User: How does this starting nanobody sit on its target, a bacterial ureidoglycolate hydrolase?

Target: MQIEAVNVLESDFSPYGRVYDMKSSQGSTDPATRTIHSEGPGWSDSYTVNPLISSNGSLGFTLGSACPFSSAKMERHLLTEEALFCAADPIVLAVAAPTEEDYPSAENIRAFVIEPGTVVVLNKGTWHDACHGVERAAHYYWMATCGLGASPWVEVKGGPVLVTAPEPANG

Starting design: QVQLQESGGGLVQPGGSLRLSCAASGDISNIIGVGWYRQSPGKQRELVATILNNGDSEHVYSVKGRFTISRENAKNAWYLQMNSLKPEDTGVYYCHAGDYFGGESWGQGTQVTVSS

This is the structural model for those sequences.
């Protein structure tokens, strides 16, 4: 099975989590994703109104290989959200929404491109793989409550799923 | 350093109940939360239920409505109440505690066997 990632800002991410466009002074109509923008001489900023994580958060830093990649196993965190954002280069995140099963299924996997300036926050229990770089290996940051125990990686039923980055827009 | 001891396992018929206990000794002031895990023969250890110090808890879908994780603060103990037990619940059950400094503790495990 093969899927192509789509831009997270141009998609309905709500089954999996929240999306913040940190570069936009326009917030969403959803209060859960509102940001406050301000600026002064030589700077501008935005911050999220709601906390990204409901408990203590550790900051992580991960290197993912380039797309395409094969998603054969996923993990989930039942008691913590996970915020994710790229360091410099765009990344791809593969996810599956929770179901009435304790495993992810290939037909439910979707993939999203996260560009610089976009922050994704996964809901508790959302299945996910490690992120991968769109064109080359890429670092990304994440924030979650750590120390809650081993997070078992679970085989994707009907997988693996080959995930590709979107084709460049060249006409 | 926290040390954990499980108890309460045993042999039970399908539909029966067991209550597992996880007793902690040592300094528990830095524990973030506790999880119950189980390991069936030939399988990997899997999470069953988890509870934070603030009382938030969750259970994997296969045990929701049948198992309940809880804490008794006065006794430095955590529990897993296991109702409507099924043969697939058979395994060794471990409690796990994580702390704010990256430390982890595992108990030695208690056997649960569900068979007619």
């Amino acid at each position: 099975m093969q899927i192509e990632a789509v831009n997270v800002l141009e998609s309905d991410f709500s089954p999996y989590g929240r999306v913040y466009d940190m570069k936009s002074s326009q917030g969403s109509t959803d209060p859960a994703t509102r940001t406050i923008h301000s600026e002064g001489p030589g700077w501008s900023d935005s911050y999220t109104v709601n906390p990204l994580i409901s408990s203590n958060g550790s900051l992580g830093f991960t290197l993912g290989s380039a797309c395409p990649f094969s998603s054969a196993k996923m993990e989930r965190h039942l008691l913590t959200e996970e915020a994710l954002f790229c360091a410099a280069d765009p990344i791809v995140l593969a996810v599956a929404a929770p179901t009435e099963e304790d495993y992810p299924s290939a037909e439910n996997i979707r993939a999203f491109v996260i560009e610089p300036g976009t922050v994704v926050v996964l809901n508790k229990g959302t299945w996910h793989d490690a992120c991968h770089g769109v064109e080359r290996a890429a670092h990304y940051y994440w924030m979650a409550t750590c120390g809650l125990g081993a997070s078992p990686w679970v085989e994707v039923k009907g997988g693996p799923v080959l995930v590709t980055a979107p084709e460049p827009a060249n006409g | 350093q926290v040390q954990l001891q499980e108890s309460g396992g045993g042999l039970v018929q399908p539909g029966g109940s067991l209550r597992l206990s996880c007793a902690a000794s040592g300094d528990i002031s830095n524990i973030i939360g506790v999880g119950w895990y189980r390991q069936s023969p030939g399988k990997q250890r899997e999470l069953v239920a988890t509870i934070l110090n603030n009382g938030d808890s969750e259970h994997v879908y296969s045990v929701k409505g049948r198992f309940t994780i809880s804490r008794e603060n006065a006794k430095n103990a955590w529990y897993l109440q296991m109702n409507s037990l099924k043969p697939e619940d058979t395994g060794v059950y471990y409690c796990h505690a994580g702390d704010y400094f990256g430390g982890e503790s595992w108990g030695q495990g208690t056997q649960v066997t569900v068979s007619s």

Advisor: It rests on target loops. Binder L47, T50, L52 and E58 gather around target L78 and L79, while binder V60, Y61 and S62 meet target E100 and D102. Binder I32, L52, H96 and Y37 line the target stretch from G147 to A150. Numbering is sequential along each chain, without an antibody scheme. All structures and binding effects here are computed, not measured.

User: What does the binder substitution E58→V do?

Advisor: E58, in CDR2, lies against target L78 and L79. With valine, predicted affinity is lower. Valine still touches both leucines, so the contacts do not explain the loss. The starting sequence remains the working design, the baseline for each step until something improves on it.

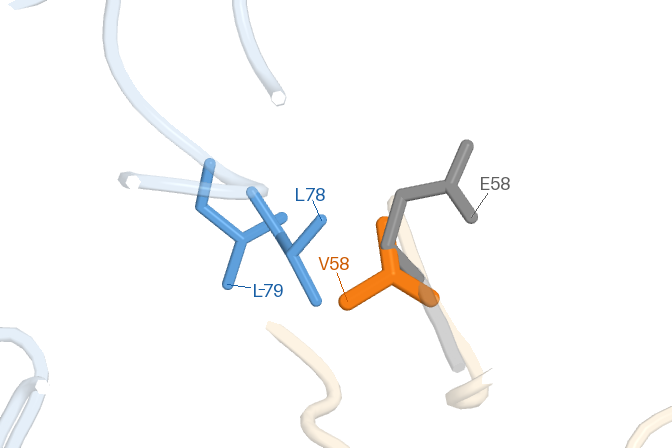
E58→V beside target L78 and L79, with the old side chain gray, the new one orange and target residues blue. Here and below, any dashes link polar atoms that lie close in one sampled model; the discussion ignores those that don't recur across predictions.

User: And E58→T?

Advisor: This replaces the same glutamate on the target's leucine pair, and the calculation strongly disfavors it. No reliable bound arrangement emerges. Threonine and valine are both short and branch near the backbone, so the position may prefer a longer, more flexible side chain.

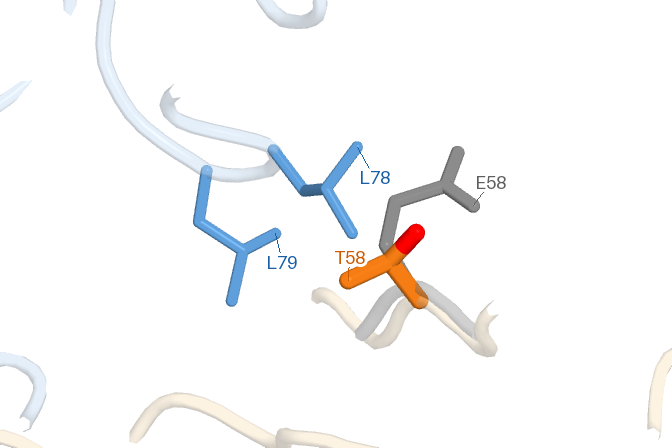
E58→T with target L78 and L79.

User: What about T50→F?

Advisor: T50 in CDR2 touches target L79. The phenylalanine variant is a far poorer predicted binder and cannot be placed on the target with confidence. A rigid ring may be too bulky here.

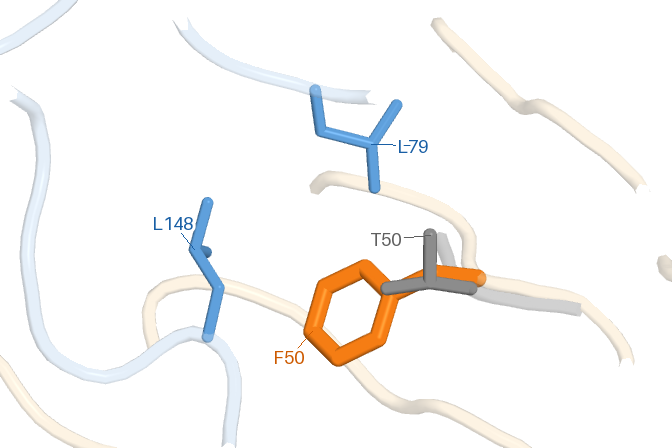
T50→F near target L79 and L148.

User: How does I32→H fare?

Advisor: I32, in CDR1, rests on target G147. Predicted affinity is about the same with histidine. It touches target T145, G147 and L148 and hydrogen-bonds to the backbone of C146. The cost of taking a polar ring out of water may offset those additions, and the substitution is not kept.

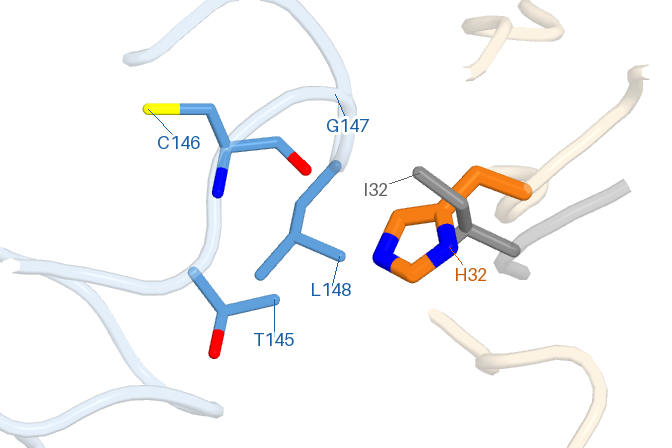
I32→H with target T145, C146, G147 and L148.

User: What happens with I51→L?

Advisor: I51 in CDR2 only grazes target L79. Leucine is disfavored by the calculation. It makes no lasting target contact, although binder Q44 gains a hydrogen bond to the backbone of target W153. Isoleucine may matter more for supporting CDR2 than for touching the target.

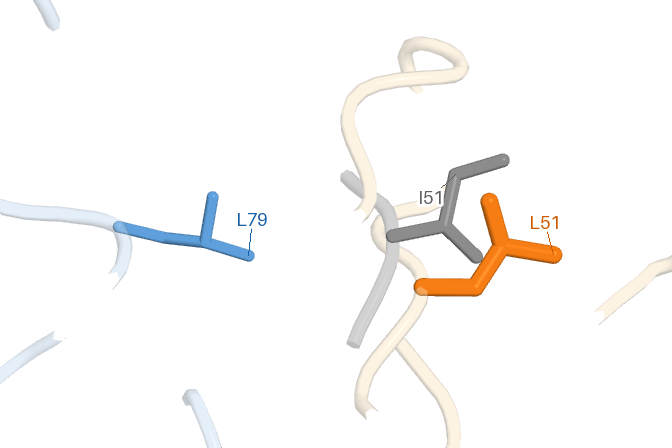
I51→L near target L79.

User: And I32→V?

Advisor: This trims the isoleucine that lies on target G147. Predicted affinity is higher, and V32 enters the working design. Valine keeps that contact and adds target L148, perhaps because a smaller nonpolar group lets CDR1 settle closer to the loop.

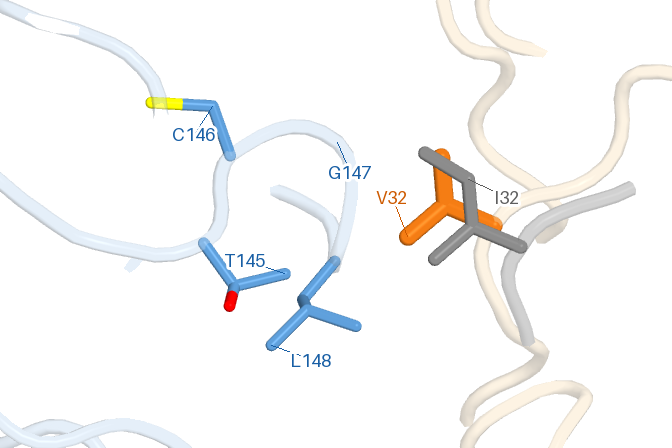
I32→V alongside target T145 through L148.

User: What does L52→G do?

Advisor: It removes a CDR2 side chain that sits against target L79 and L148. The result is a better predicted binder, so G52 is carried forward. Glycine hardly reaches either leucine, but binder Y37 now presses against target A150 and P152, and binder H96 against A150. Binder Y61 loses a contact with target E101. Removing bulk may let the nanobody seat itself better around A150.

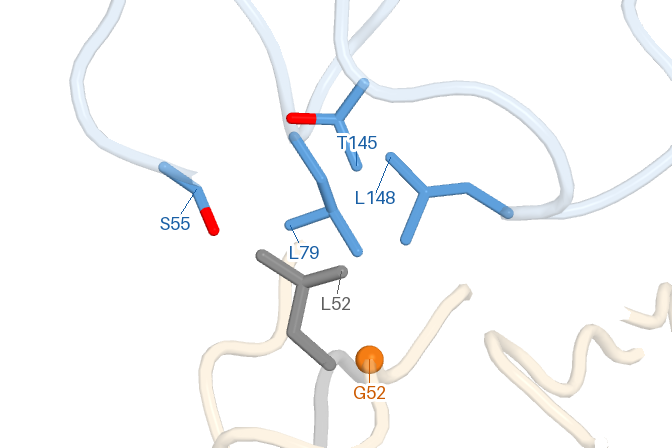
L52→G among target S55, L79, T145 and L148.

User: How about D56→E?

Advisor: D56 in CDR2 has only glancing contact with target L79 and K124. This step leaves predicted affinity essentially unchanged, and aspartate stays. The longer glutamate lies against L79 and forms a salt bridge with K124, but such charge pairs often yield little when water competes for them.

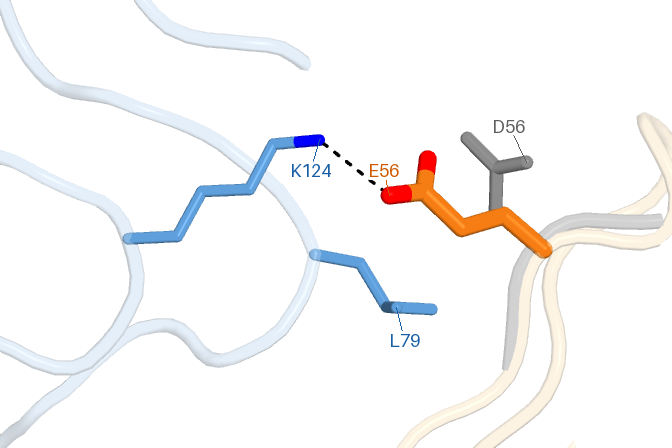
D56→E with target L79 and K124.

User: What comes of G33→M?

Advisor: G33, in CDR1, skims target G147 and L148. Methionine is heavily disfavored by the calculation, which finds no dependable complex. There is probably too little room for a long side chain.

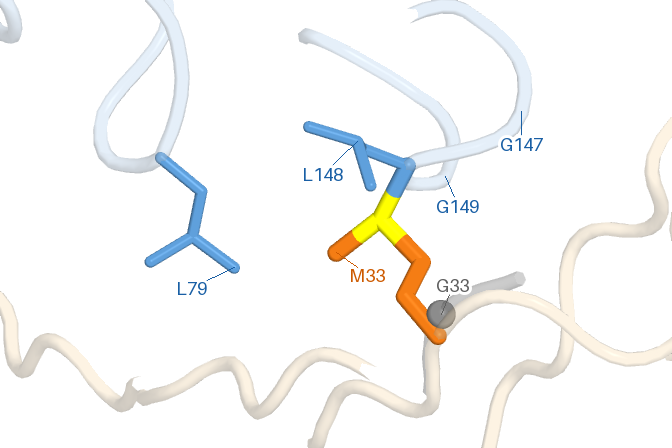
G33→M near target L79, G147, L148 and G149.

User: And V32→Y?

Advisor: The working design's valine touches target G147 and L148. Tyrosine makes predicted affinity much lower. It meets target T145 and G147 but not L148, while binder Y37 loses target P152 and binder L47 loses target L78. Since histidine is tolerated here, the larger tyrosine may exceed the available space and shift the binder.

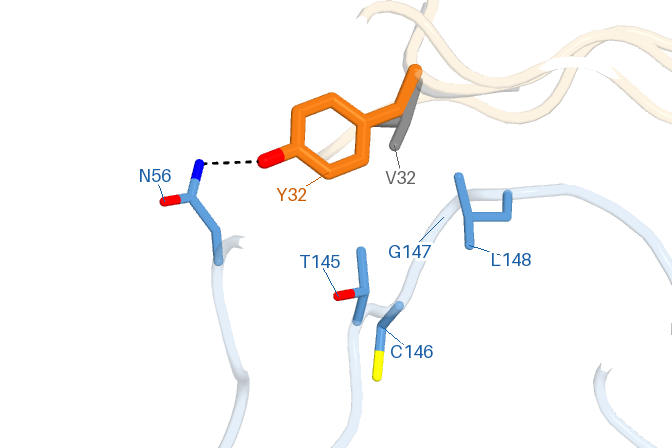
V32→Y with target N56 and T145 through L148.

User: What about D56→L?

Advisor: The aspartate sits at the fringe of target L79 and K124. Leucine gives a much poorer predicted binder, with contacts just as faint. Given that glutamate is tolerated, negative charge near the lysine, or simply a polar side chain, seems to matter.

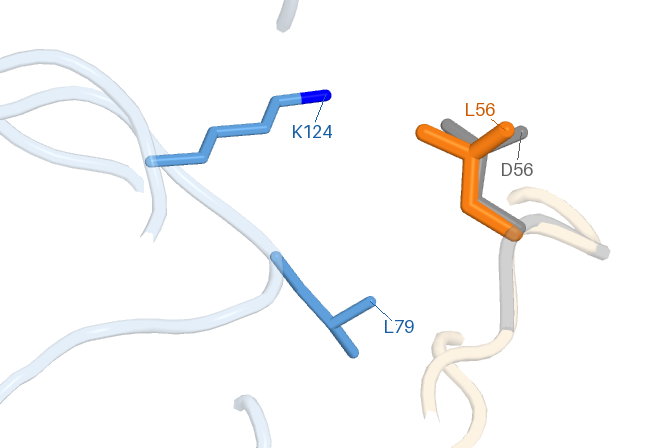
D56→L beside target L79 and K124.

User: How does G98→Q turn out?

Advisor: G98 in CDR3 brushes target G147. Predicted affinity is far lower with glutamine, which only grazes target G149. Binder V32 loses target L148 and binder L47 loses target L78, suggesting that the added side chain displaces the nanobody.

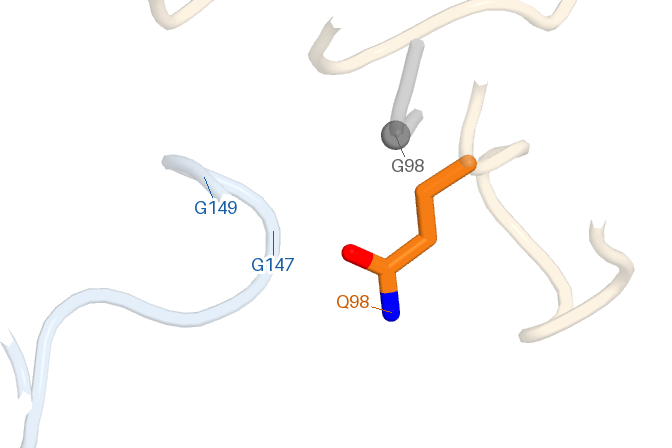
G98→Q near target G147 and G149.

User: What does T50→L do?

Advisor: In the working design, T50 touches both target L78 and L79. The calculation favors leucine, and L50 is kept. It rests on L79 alone, and binder Y37 gives up target P152. The gain may come from a better chemical match, with a nonpolar side chain replacing a hydroxyl-bearing one against the target leucine.

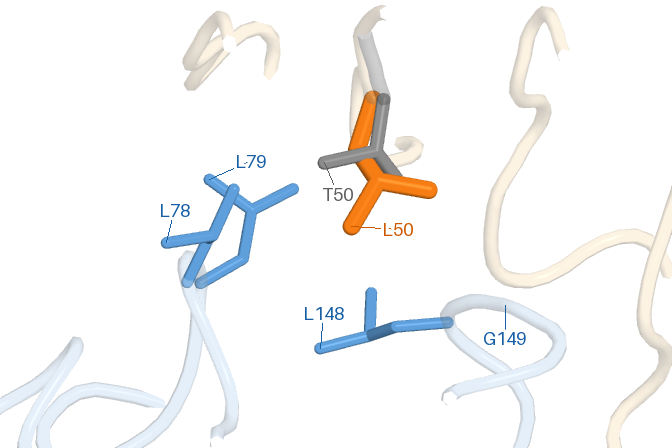
T50→L among target L78, L79, L148 and G149.

User: And S57→R?

Advisor: S57 in CDR2 scarcely reaches target L79. The arginine variant is an about equal predicted binder, so serine stays. Arginine is just as marginal to the interface and probably points toward solvent.

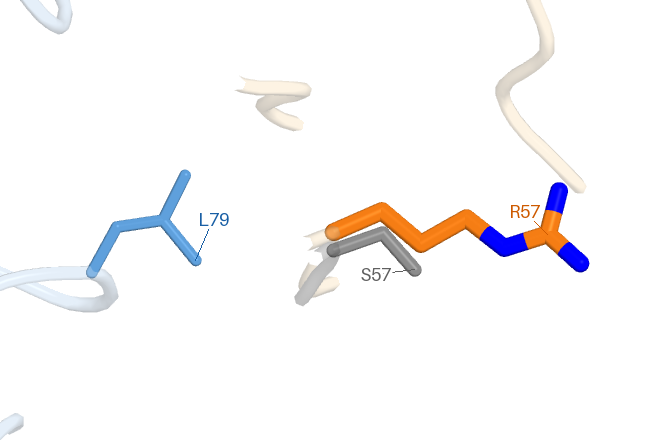
S57→R near target L79.

User: What happens with G98→H?

Advisor: This puts a ring on the CDR3 glycine at the edge of target G147. It is strongly disfavored by the calculation. Histidine gains no real contact, and binder V32, L47 and W106 come away from target L148, L78 and A150, respectively. As with glutamine, bulk here seems to pry the surfaces apart.

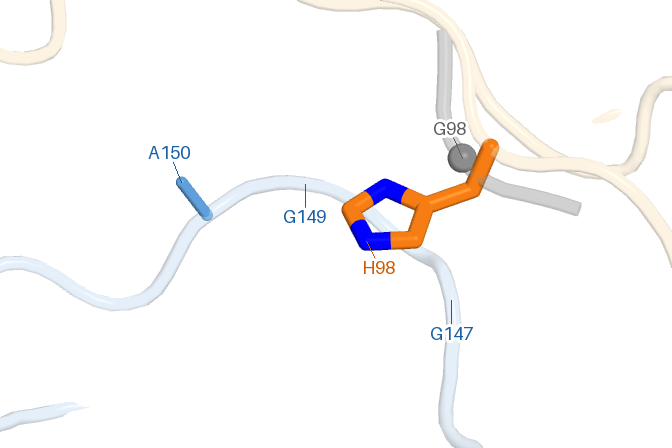
G98→H with target G147, G149 and A150.

User: How about L50→F?

Advisor: L50 lies against target L79. Predicted affinity is much lower with phenylalanine, and no trustworthy placement results. That echoes T50→F and suggests that the site accepts a flexible aliphatic group but not a broad aromatic one.

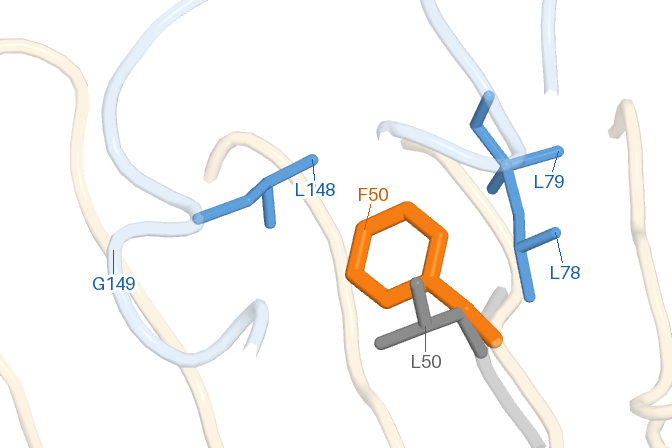
L50→F among target L78, L79, L148 and G149.

User: What does G33→V do?

Advisor: The glycine lightly touches target G147 and L148. Valine yields a far poorer predicted binder. It reaches L148 itself, but neighboring binder V32 loses both G147 and L148, so the new contact apparently comes at the expense of a better fit.

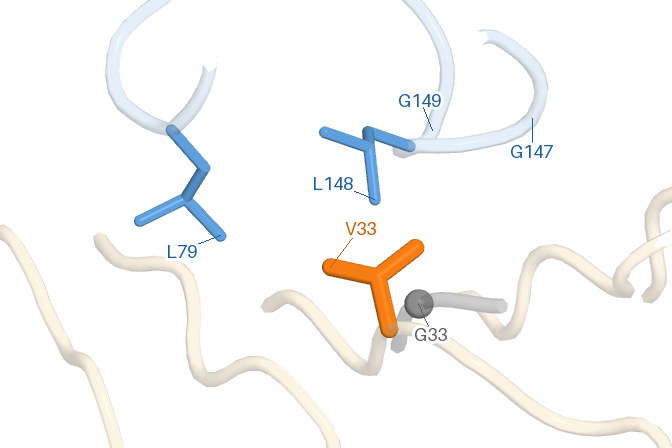
G33→V beside target L79, G147, L148 and G149.

User: And G33→Q?

Advisor: This gives the same glycine, next to target G147 and L148, a long polar side chain. Predicted affinity is far lower. Glutamine contacts target L79 and L148, binder L47 gains target P152 and binder E104 gains target G149, yet binder V32 loses L148. With methionine and valine also disfavored, glycine's small size or backbone freedom is probably what counts.

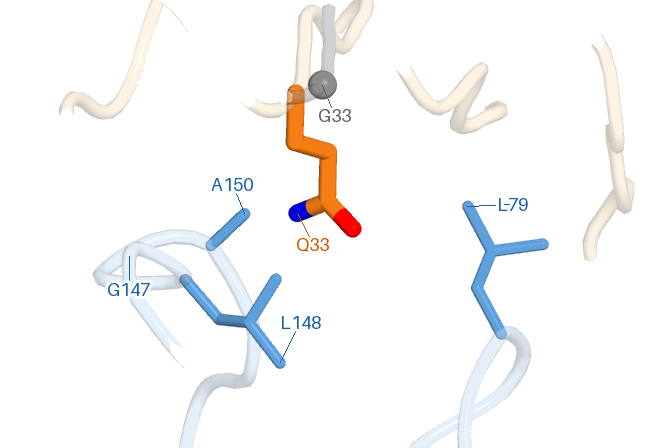
G33→Q with target L79, G147, L148 and A150.

User: Which design comes out best overall?

Advisor: The one carrying I32→V + T50→L + L52→G. It is a far better predicted binder than the start, and its interface is modelled with confidence.

Final design: QVQLQESGGGLVQPGGSLRLSCAASGDISNIVGVGWYRQSPGKQRELVALIGNNGDSEHVYSVKGRFTISRENAKNAWYLQMNSLKPEDTGVYYCHAGDYFGGESWGQGTQVTVSS

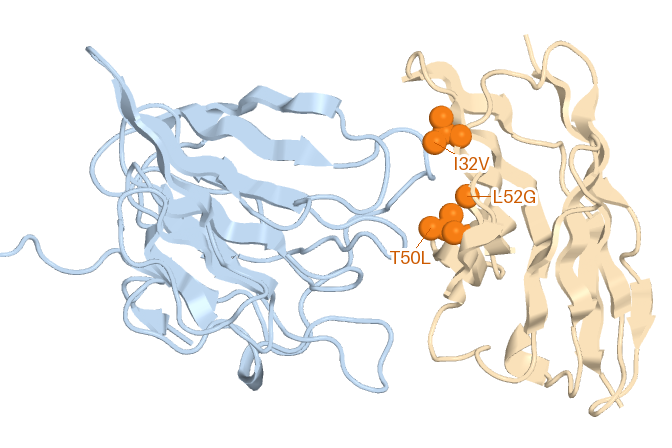
The whole final complex, with the target pale blue, the binder pale orange and side chains that differ from the start as orange spheres.

User: What does this target want from a binder?

Advisor: The predictions favor moderately sized aliphatic side chains on target L78 and L79, supplied by binder L47 and L50, with the long E58 alongside. Against target G147 to A150, they favor a compact binder surface, with valine at 32 and glycine at 33, 52 and 98. Binder Y37, H96 and W106 surround target A150, with Y37 hydrogen-bonding to its backbone.

Polar contacts complete the modelled interface. Binder Y61 hydrogen-bonds to target E100, and both Y61 and S62 to target D102, where binder V60 also rests, though no step tests these positions. Binder position 56 does best with an acidic residue, and D56 forms a salt bridge with target K124 in the final model.

The predictions argue against phenylalanine at binder position 50, tyrosine at 32, valine or threonine at 58, leucine at 51 or 56, and added bulk at 33 or 98. Extra contacts alone do not raise predicted affinity, and these loops appear to reward a binder that leaves them room.